Student: A tryptophan on a strand stands out at this site on RsfS, the bacterial ribosomal silencing factor. The target reads: MDYFADQVPNRGIEELEQLAIDVARHLDELKADRIVVLRVREMIHISSFFILASGRSSRQVRMMGDSAERFLKPMHLPRLGFHGRDDARWFCLDHGEIVLHLFEQEAREYYDLENLWARAPRVEIEFRSSTISSEPEDAA

The starting nanobody, numbered sequentially rather than by an antibody scheme, reads: QVQLQESGGGLVQPGGSLRLSCAASGTTFSDMAVGWYRQAPGKERELVASIIVGRITLYAESVEGRFTISRDNVKNTLYLQMNSLKPEDTAMYYCRDLGRNSWGQGTQVTVSS

Structure prediction before any mutation:
């Protein structure tokens, strides 16, 4: 459960979703790949959103996680724990209602976790940097 | 380094129950992620259930409501309670410490009349 539940504002799902989107956009600014936000509240009793992203190296994954934690600190969503920072093949940051899963590119397939959350609804997010070169919709 | 040893597999009739155990030695289970995988004949190994960050349980859709993952940090043991077993659950079941990327040797579960 949340370590600071009594001190944290009681946020609705829409406010938590916006926080998750803001974190995802922050990760995009850090050049993370394959950023996905999943609404997991209906599947997982004690968390509302997972944020998945990939980095090109263990160093980038560590930097992404450290930066995300600094981003979330002033938002009053305290970190309950973190795991895997040193190796950074799978760096997991537990902020209670939002959990980040940051992978080195190859590790994401290796852990085979997609089956467990494949049914979770995806939050649609428009990224400024990630929509420009791989989709025919790029007007510029 | 963690060494993992599964037990509790066997032959059971449809609708029956089994409890799998995975004892860890050498060091303690990771808090990042631990889980159970299975591999049925002719199929890819698949994740069945996991505990991540020490508190969040996740299940494959095919076992939701029938299987329960748990851990005992004092005994350094991971469990999978399997209820309402079906022939489709027949597989070799593997314990994995995902945080340490370590696998057990597996225990066979066979559901047959």
């Amino acid at each position: 459960m949340d370590y600071f539940a009594d001190q944290v504002p009681n946020r609705g799902i829409e406010e938590l979703e916006q926080l998750a989107i803001d974190v995802a956009r922050h990760l995009d600014e850090l050049k993370a790949d394959r950023i996905v936000v999943l609404r997991v509240r209906e599947m997982i009793h004690i968390s509302s959103f997972f944020i998945l992203a990939s980095g090109r190296s263990s160093r980038q994954v560590r930097m992404m996680g450290d930066s995300a934690e600094r981003f979330l600190k002033p938002m009053h969503l305290p970190r309950l724990g973190f795991h895997g920072r040193d190796d950074a093949r799978w760096f997991c940051l537990d902020h209670g209602e939002i959990v980040l899963h940051l992978f080195e590119q190859e590790a994401r397939e290796y852990y085979d976790l997609e089956n467990l959350w494949a049914r979770a609804p995806r939050v649609e997010i428009e990224f400024r940097s990630s929509t420009i070169s791989s989709e025919p919709e790029d007007a510029a | 380094q963690v060494q993992l040893q599964e037990s509790g597999g066997g032959l059971v009739q449809p609708g029956g129950s089994l409890r799998l155990s995975c004892a860890a030695s050498g060091t303690t289970f990771s808090d990042m992620a631990v889980g159970w995988y299975r591999q049925a004949p002719g199929k890819e190994r698949e994740l069945v259930a996991s505990i991540i960050v020490g508190r969040i349980t996740l299940y494959a859709e095919s076992v939701e409501g029938r299987f329960t993952i748990s851990r005992d940090n004092v005994k350094n043991t991971l469990y999978l309670q399997m209820n309402s077993l079906k022939p489709e659950d027949t597989a070799m079941y593997y314990c994995r410490d995902l945080g340490r990327n370590s696998w057990g040797q597996g225990t066979q579960v066979t559901v047959s009349s």

Tutor: That is the target's Trp90. The structures and outcomes we discuss are all computed, not measured.

Student: How does Met32Pro with Val53Gly, in the binder's CDR1 and CDR2, affect predicted binding?

Tutor: It suffers. Met32 lies against the target's His83 and Trp90, Val53 against its His83 and Cys92. The variant has no reliable placement; lost bulk or altered backbone flexibility could be responsible.

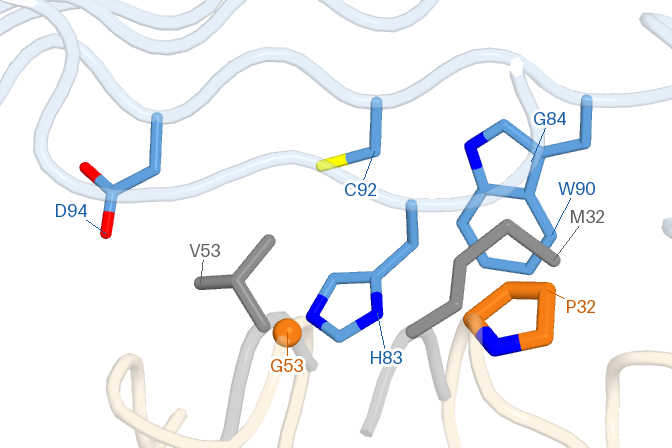
Met32Pro and Val53Gly near target His83, Trp90 and Cys92, with old side chains gray, new ones orange and target residues blue. In every panel, a dashed line is a polar contact in that particular model; the description keeps to bonds found in a majority of the models.

Student: True or false: Arg55Glu, in CDR2, is predicted to bind less tightly than the parent sequence.

Tutor: True, by far. Arg55 forms a salt bridge with the target's Asp94 and hydrogen-bonds to its Gly96 backbone. Glutamate would bring like charges together, and no convincing pose emerges.

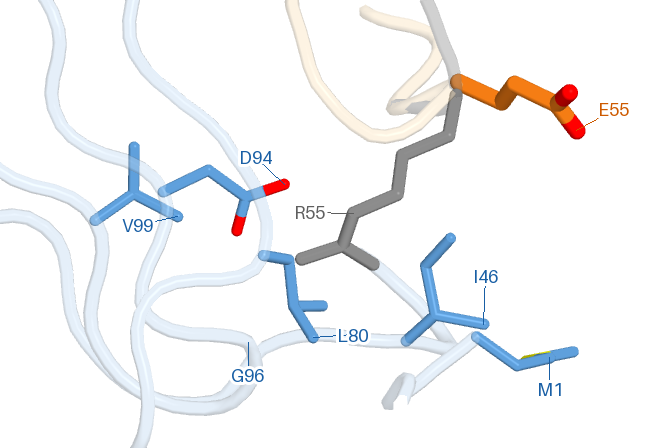
Arg55Glu, laid onto the parent's pose, near target Asp94 and Gly96.

Student: Tighter or looser after Asp31Asn in CDR1 with Leu58Asp in CDR2?

Tutor: Looser, as modelled, with an uncertain pose. Asp31 touches the target's His83, and Leu58 its Ile44, Leu116 and Trp117. A charge probably suits that greasy patch poorly, but neither substitution is isolated.

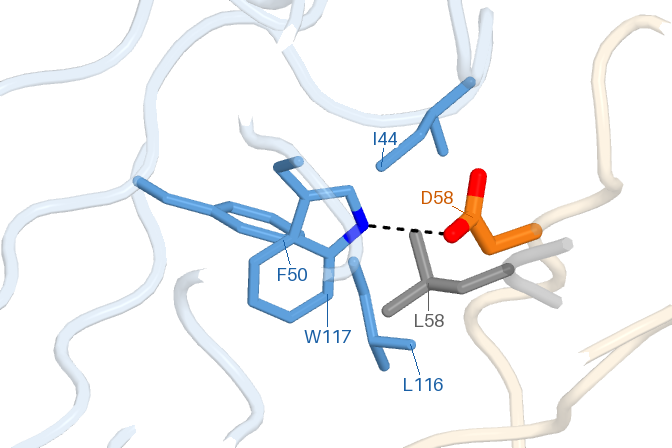
Leu58Asp near target Ile44, Leu116 and Trp117.

Student: Characterise the effect of Ile52Asp in CDR2.

Tutor: Predicted binding suffers badly. Ile52 rests on the target's Phe50, where aspartate would likely shed water without finding a charged partner. The variant finds no dependable pose.

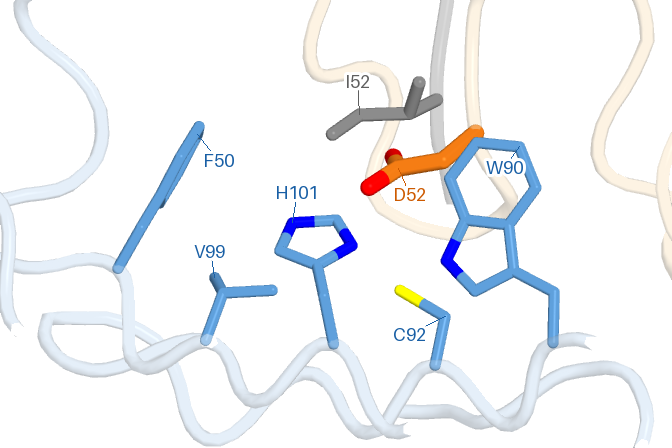
Ile52Asp near target Phe50.

Student: True or false: Arg55Ser loosens predicted binding.

Tutor: True, greatly, and its placement is unresolved. Serine is uncharged and short, so losing arginine's bonds to the target's Asp94 and Gly96 seems costly even without repulsion.

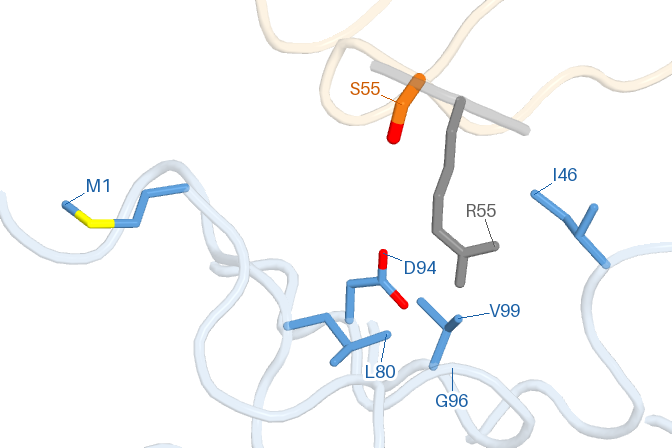
Arg55Ser near target Asp94 and Gly96.

Student: Tighter or looser with Arg55Asn?

Tutor: Much looser in the prediction, again without a trustworthy pose. Asparagine can donate hydrogen bonds, but lacks arginine's reach and its charge for the target's Asp94.

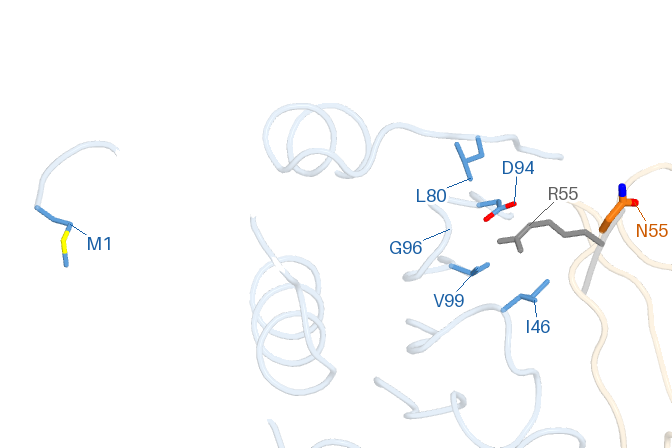
Arg55Asn near target Asp94 and Gly96.

Student: What do Val53Thr and Ile56Val, both in CDR2, do together?

Tutor: Modelled binding suffers, and the pose is unclear. Threonine adds polarity beside the target's His83 and Cys92, while valine shortens a side chain meeting its Ile44, Ile46 and Phe50. Either might weaken the packing.

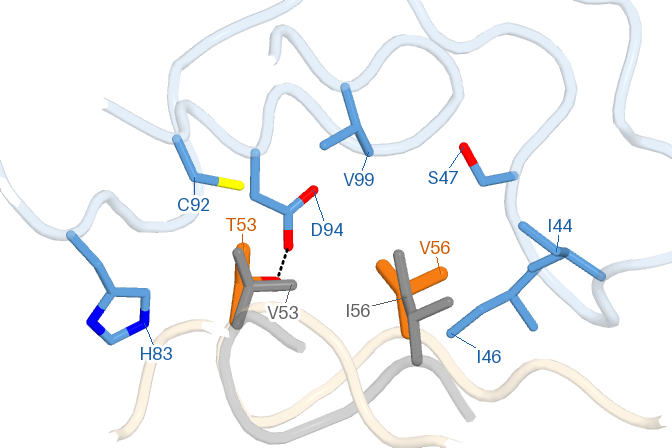
Val53Thr and Ile56Val near target Ile44, Ile46, His83 and Cys92.

Student: True or false: Asp31Thr with Ala33Gly, in CDR1, is expected to bind less tightly.

Tutor: False; predicted binding is roughly equal. Thr31 hydrogen-bonds to the target's His83 through backbone and side chain, while Gly33 loses alanine's contact with the target's Trp90. These may cancel. The starting design remains the parent sequence.

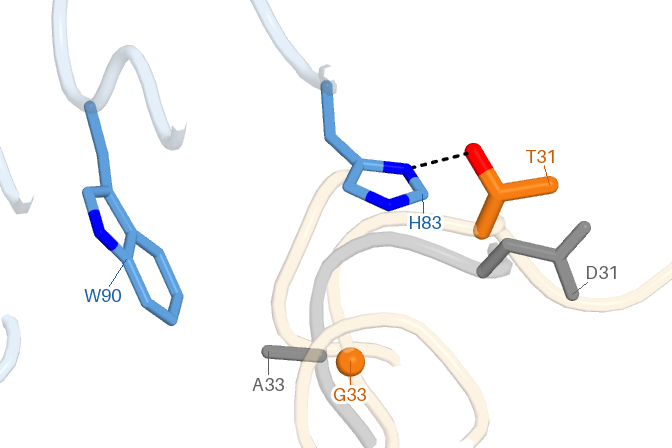
Asp31Thr and Ala33Gly near target His83 and Trp90.

Student: Tighter or looser after Ile56Leu?

Tutor: Tighter, by prediction. Leucine keeps the target's Ile44, Ile46 and Phe50 and adds its Ser47, although binder Leu58 loses the target's Trp117. Branching farther from the backbone may fit this hydrophobic patch better. This becomes the parent sequence.

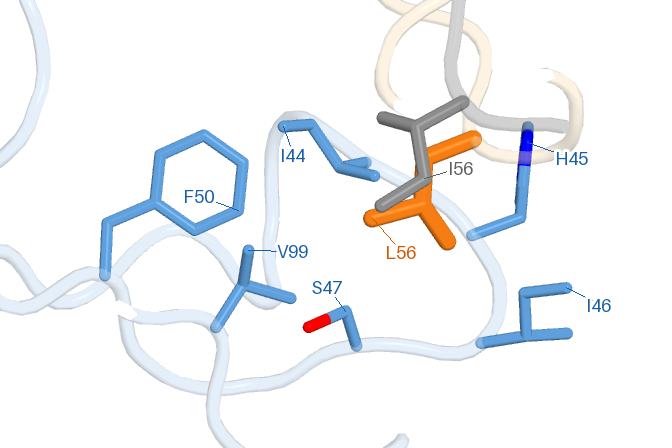
Ile56Leu near target Ile44, Ile46, Ser47 and Phe50.

Student: Characterise Leu98Phe with Gly99Tyr, in CDR3.

Tutor: Predicted binding improves. Leu98 only grazes the target in this parent, as does Gly99. Phe98 settles against the target's Trp90, Leu113 and Leu116; Tyr99 meets its Gly84 and Trp90 and makes a backbone hydrogen bond to its Tyr111. Binder Met32 also gains the target's Cys92. The rings plausibly cover more nonpolar surface, though the credit can't be divided. Both carry forward.

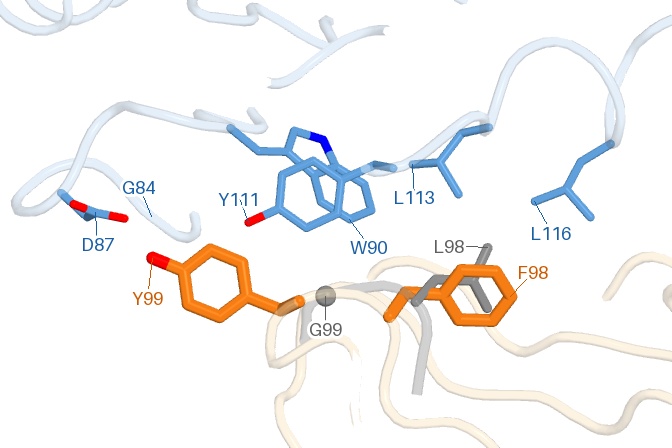
Leu98Phe and Gly99Tyr near target Trp90, Tyr111, Leu113 and Leu116.

Student: True or false: Arg55Asn weakens predicted binding in this new parent sequence.

Tutor: True, severely, with no credible pose. The added packing apparently cannot replace arginine's hold on the target's Asp94 and Gly96.

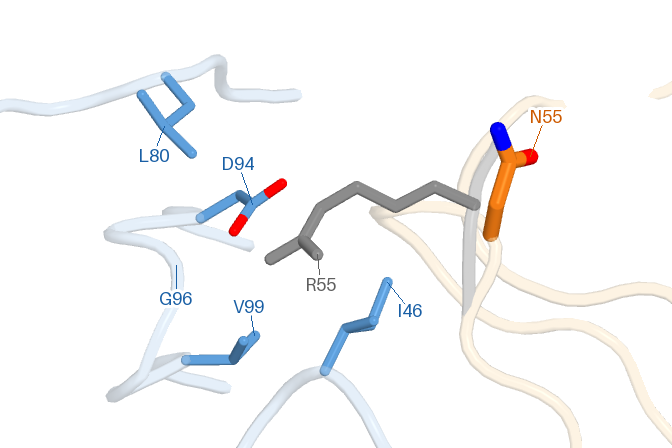
Arg55Asn near target Asp94 and Gly96.

Student: Tighter or looser with Val53Arg and Arg55Leu together?

Tutor: Far looser, as computed. Arg53 takes over the salt bridge to the target's Asp94 and meets its His101, but leaves its His83. Leu55 touches the target's Ile46 without the Gly96 hydrogen bond, and binder Leu56 shifts from the target's Ile46 and Ser47 to its Val40 and Met43. The arginine's position seems to matter as well as its charge.

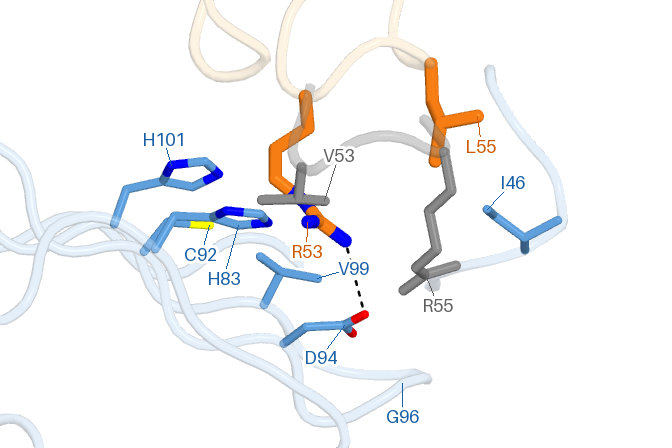
Val53Arg and Arg55Leu near target Ile46, Asp94, Gly96 and His101.

Student: What is the effect of Leu58Pro?

Tutor: Predicted binding suffers. Here Leu58 touches the target's Met43, whereas proline touches its Ile44 and Leu116. That exchange doesn't explain the loss; proline may strain the CDR2 backbone.

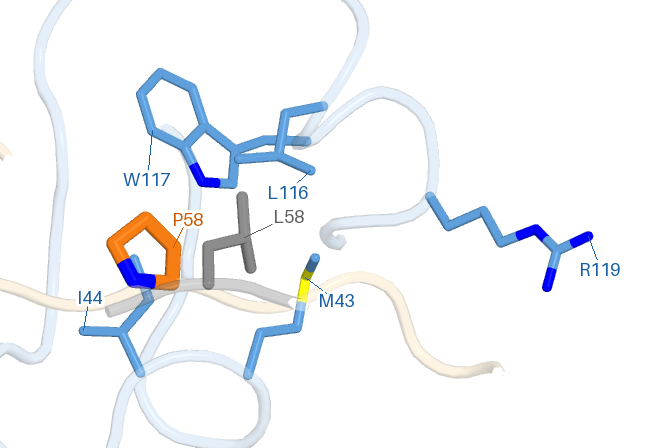
Leu58Pro near target Met43, Ile44 and Leu116.

Student: True or false: Ala33Leu is modelled to bind less tightly.

Tutor: False; it is predicted to bind far more tightly. Both residues touch the target's Trp90, but leucine may fill the space beside it better. Framework Glu61 regains its salt bridge to the target's Arg119, while binder Phe98 and Tyr99 lose the target's Leu113 and Gly84, respectively. The contacts only partly explain so large a gain. Leu33 joins the parent sequence.

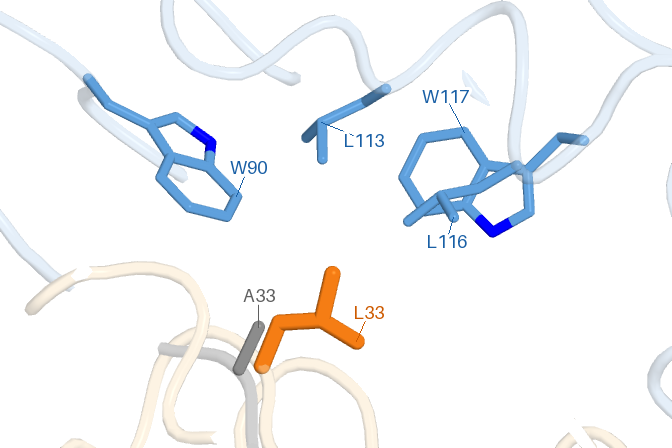
Ala33Leu near target Trp90.

Student: Tighter or looser after Ile52Met with Thr57Leu, in CDR2?

Tutor: Looser, in the model. Met52 keeps the target's Phe50 but trades its Trp117 for His101 and Leu113. Position 57 only brushes the target either way. Binder Val53, Leu58 and Tyr59 lose their contacts with the target's Asp94, Ile44 and Arg119, respectively, suggesting the loop sits less well.

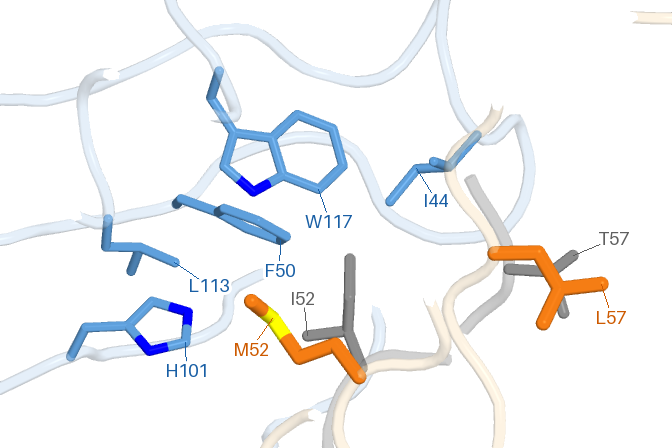
Ile52Met and Thr57Leu near target Phe50, His101, Leu113 and Trp117.

Student: Characterise Met32Leu.

Tutor: Predicted binding suffers. Both side chains meet the target's His83, Trp90 and Cys92, so the contacts offer no explanation. Unbranched methionine may simply fit more easily.

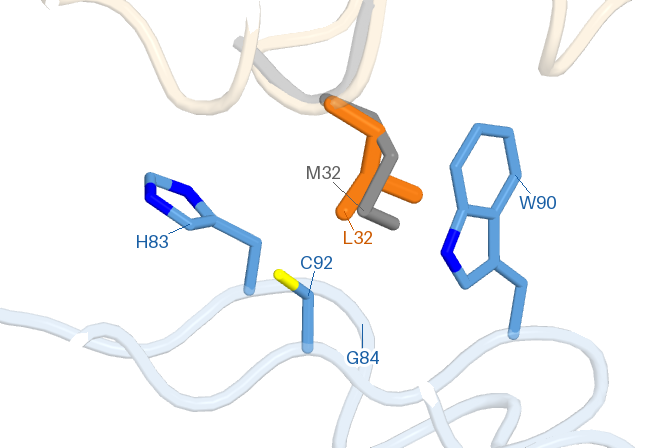
Met32Leu near target His83, Trp90 and Cys92.

Student: Which design is best across the rounds?

Tutor: The one carrying Ala33Leu, Ile56Leu, Leu98Phe and Gly99Tyr, with a confidently modelled interface and far better predicted binding than the start. It reads: QVQLQESGGGLVQPGGSLRLSCAASGTTFSDMLVGWYRQAPGKERELVASIIVGRLTLYAESVEGRFTISRDNVKNTLYLQMNSLKPEDTAMYYCRDFYRNSWGQGTQVTVSS

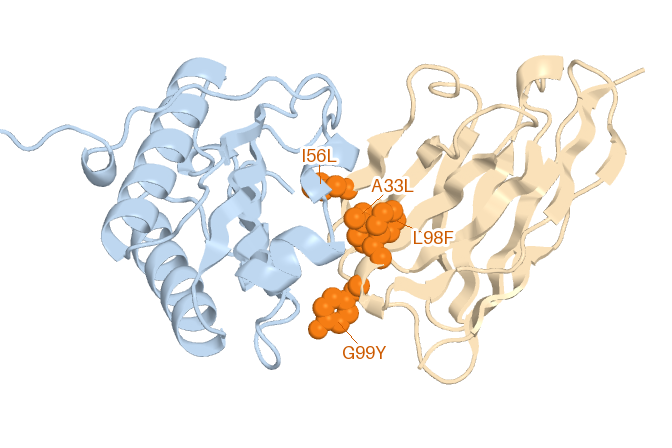
The final complex, with target pale blue, binder pale orange and side chains that differ from the start as orange spheres.

Student: So what does this target want from a binder?

Tutor: The predictions favor arginine at binder position 55, facing the target's Asp94 and Gly96, amid closely fitted hydrophobic side chains. Around the target's Trp90 they favor Met32, Leu33 and the aromatic pair Phe98 and Tyr99, with Phe98 against the target's Leu116. Binder Ile52 and Leu56 cover the target's Phe50, Leu58 its Met43 and Ile44, and Val53 its His83 and Cys92. Binder Glu61 and Asn101 add polar links to the target's Arg119 and Tyr110, though neither is varied here.

They disfavor replacing or relocating Arg55, aspartate on the hydrophobic face, and proline at 58. Even similar side chains need checking: leucine improves predicted binding at 56 but weakens it at 32.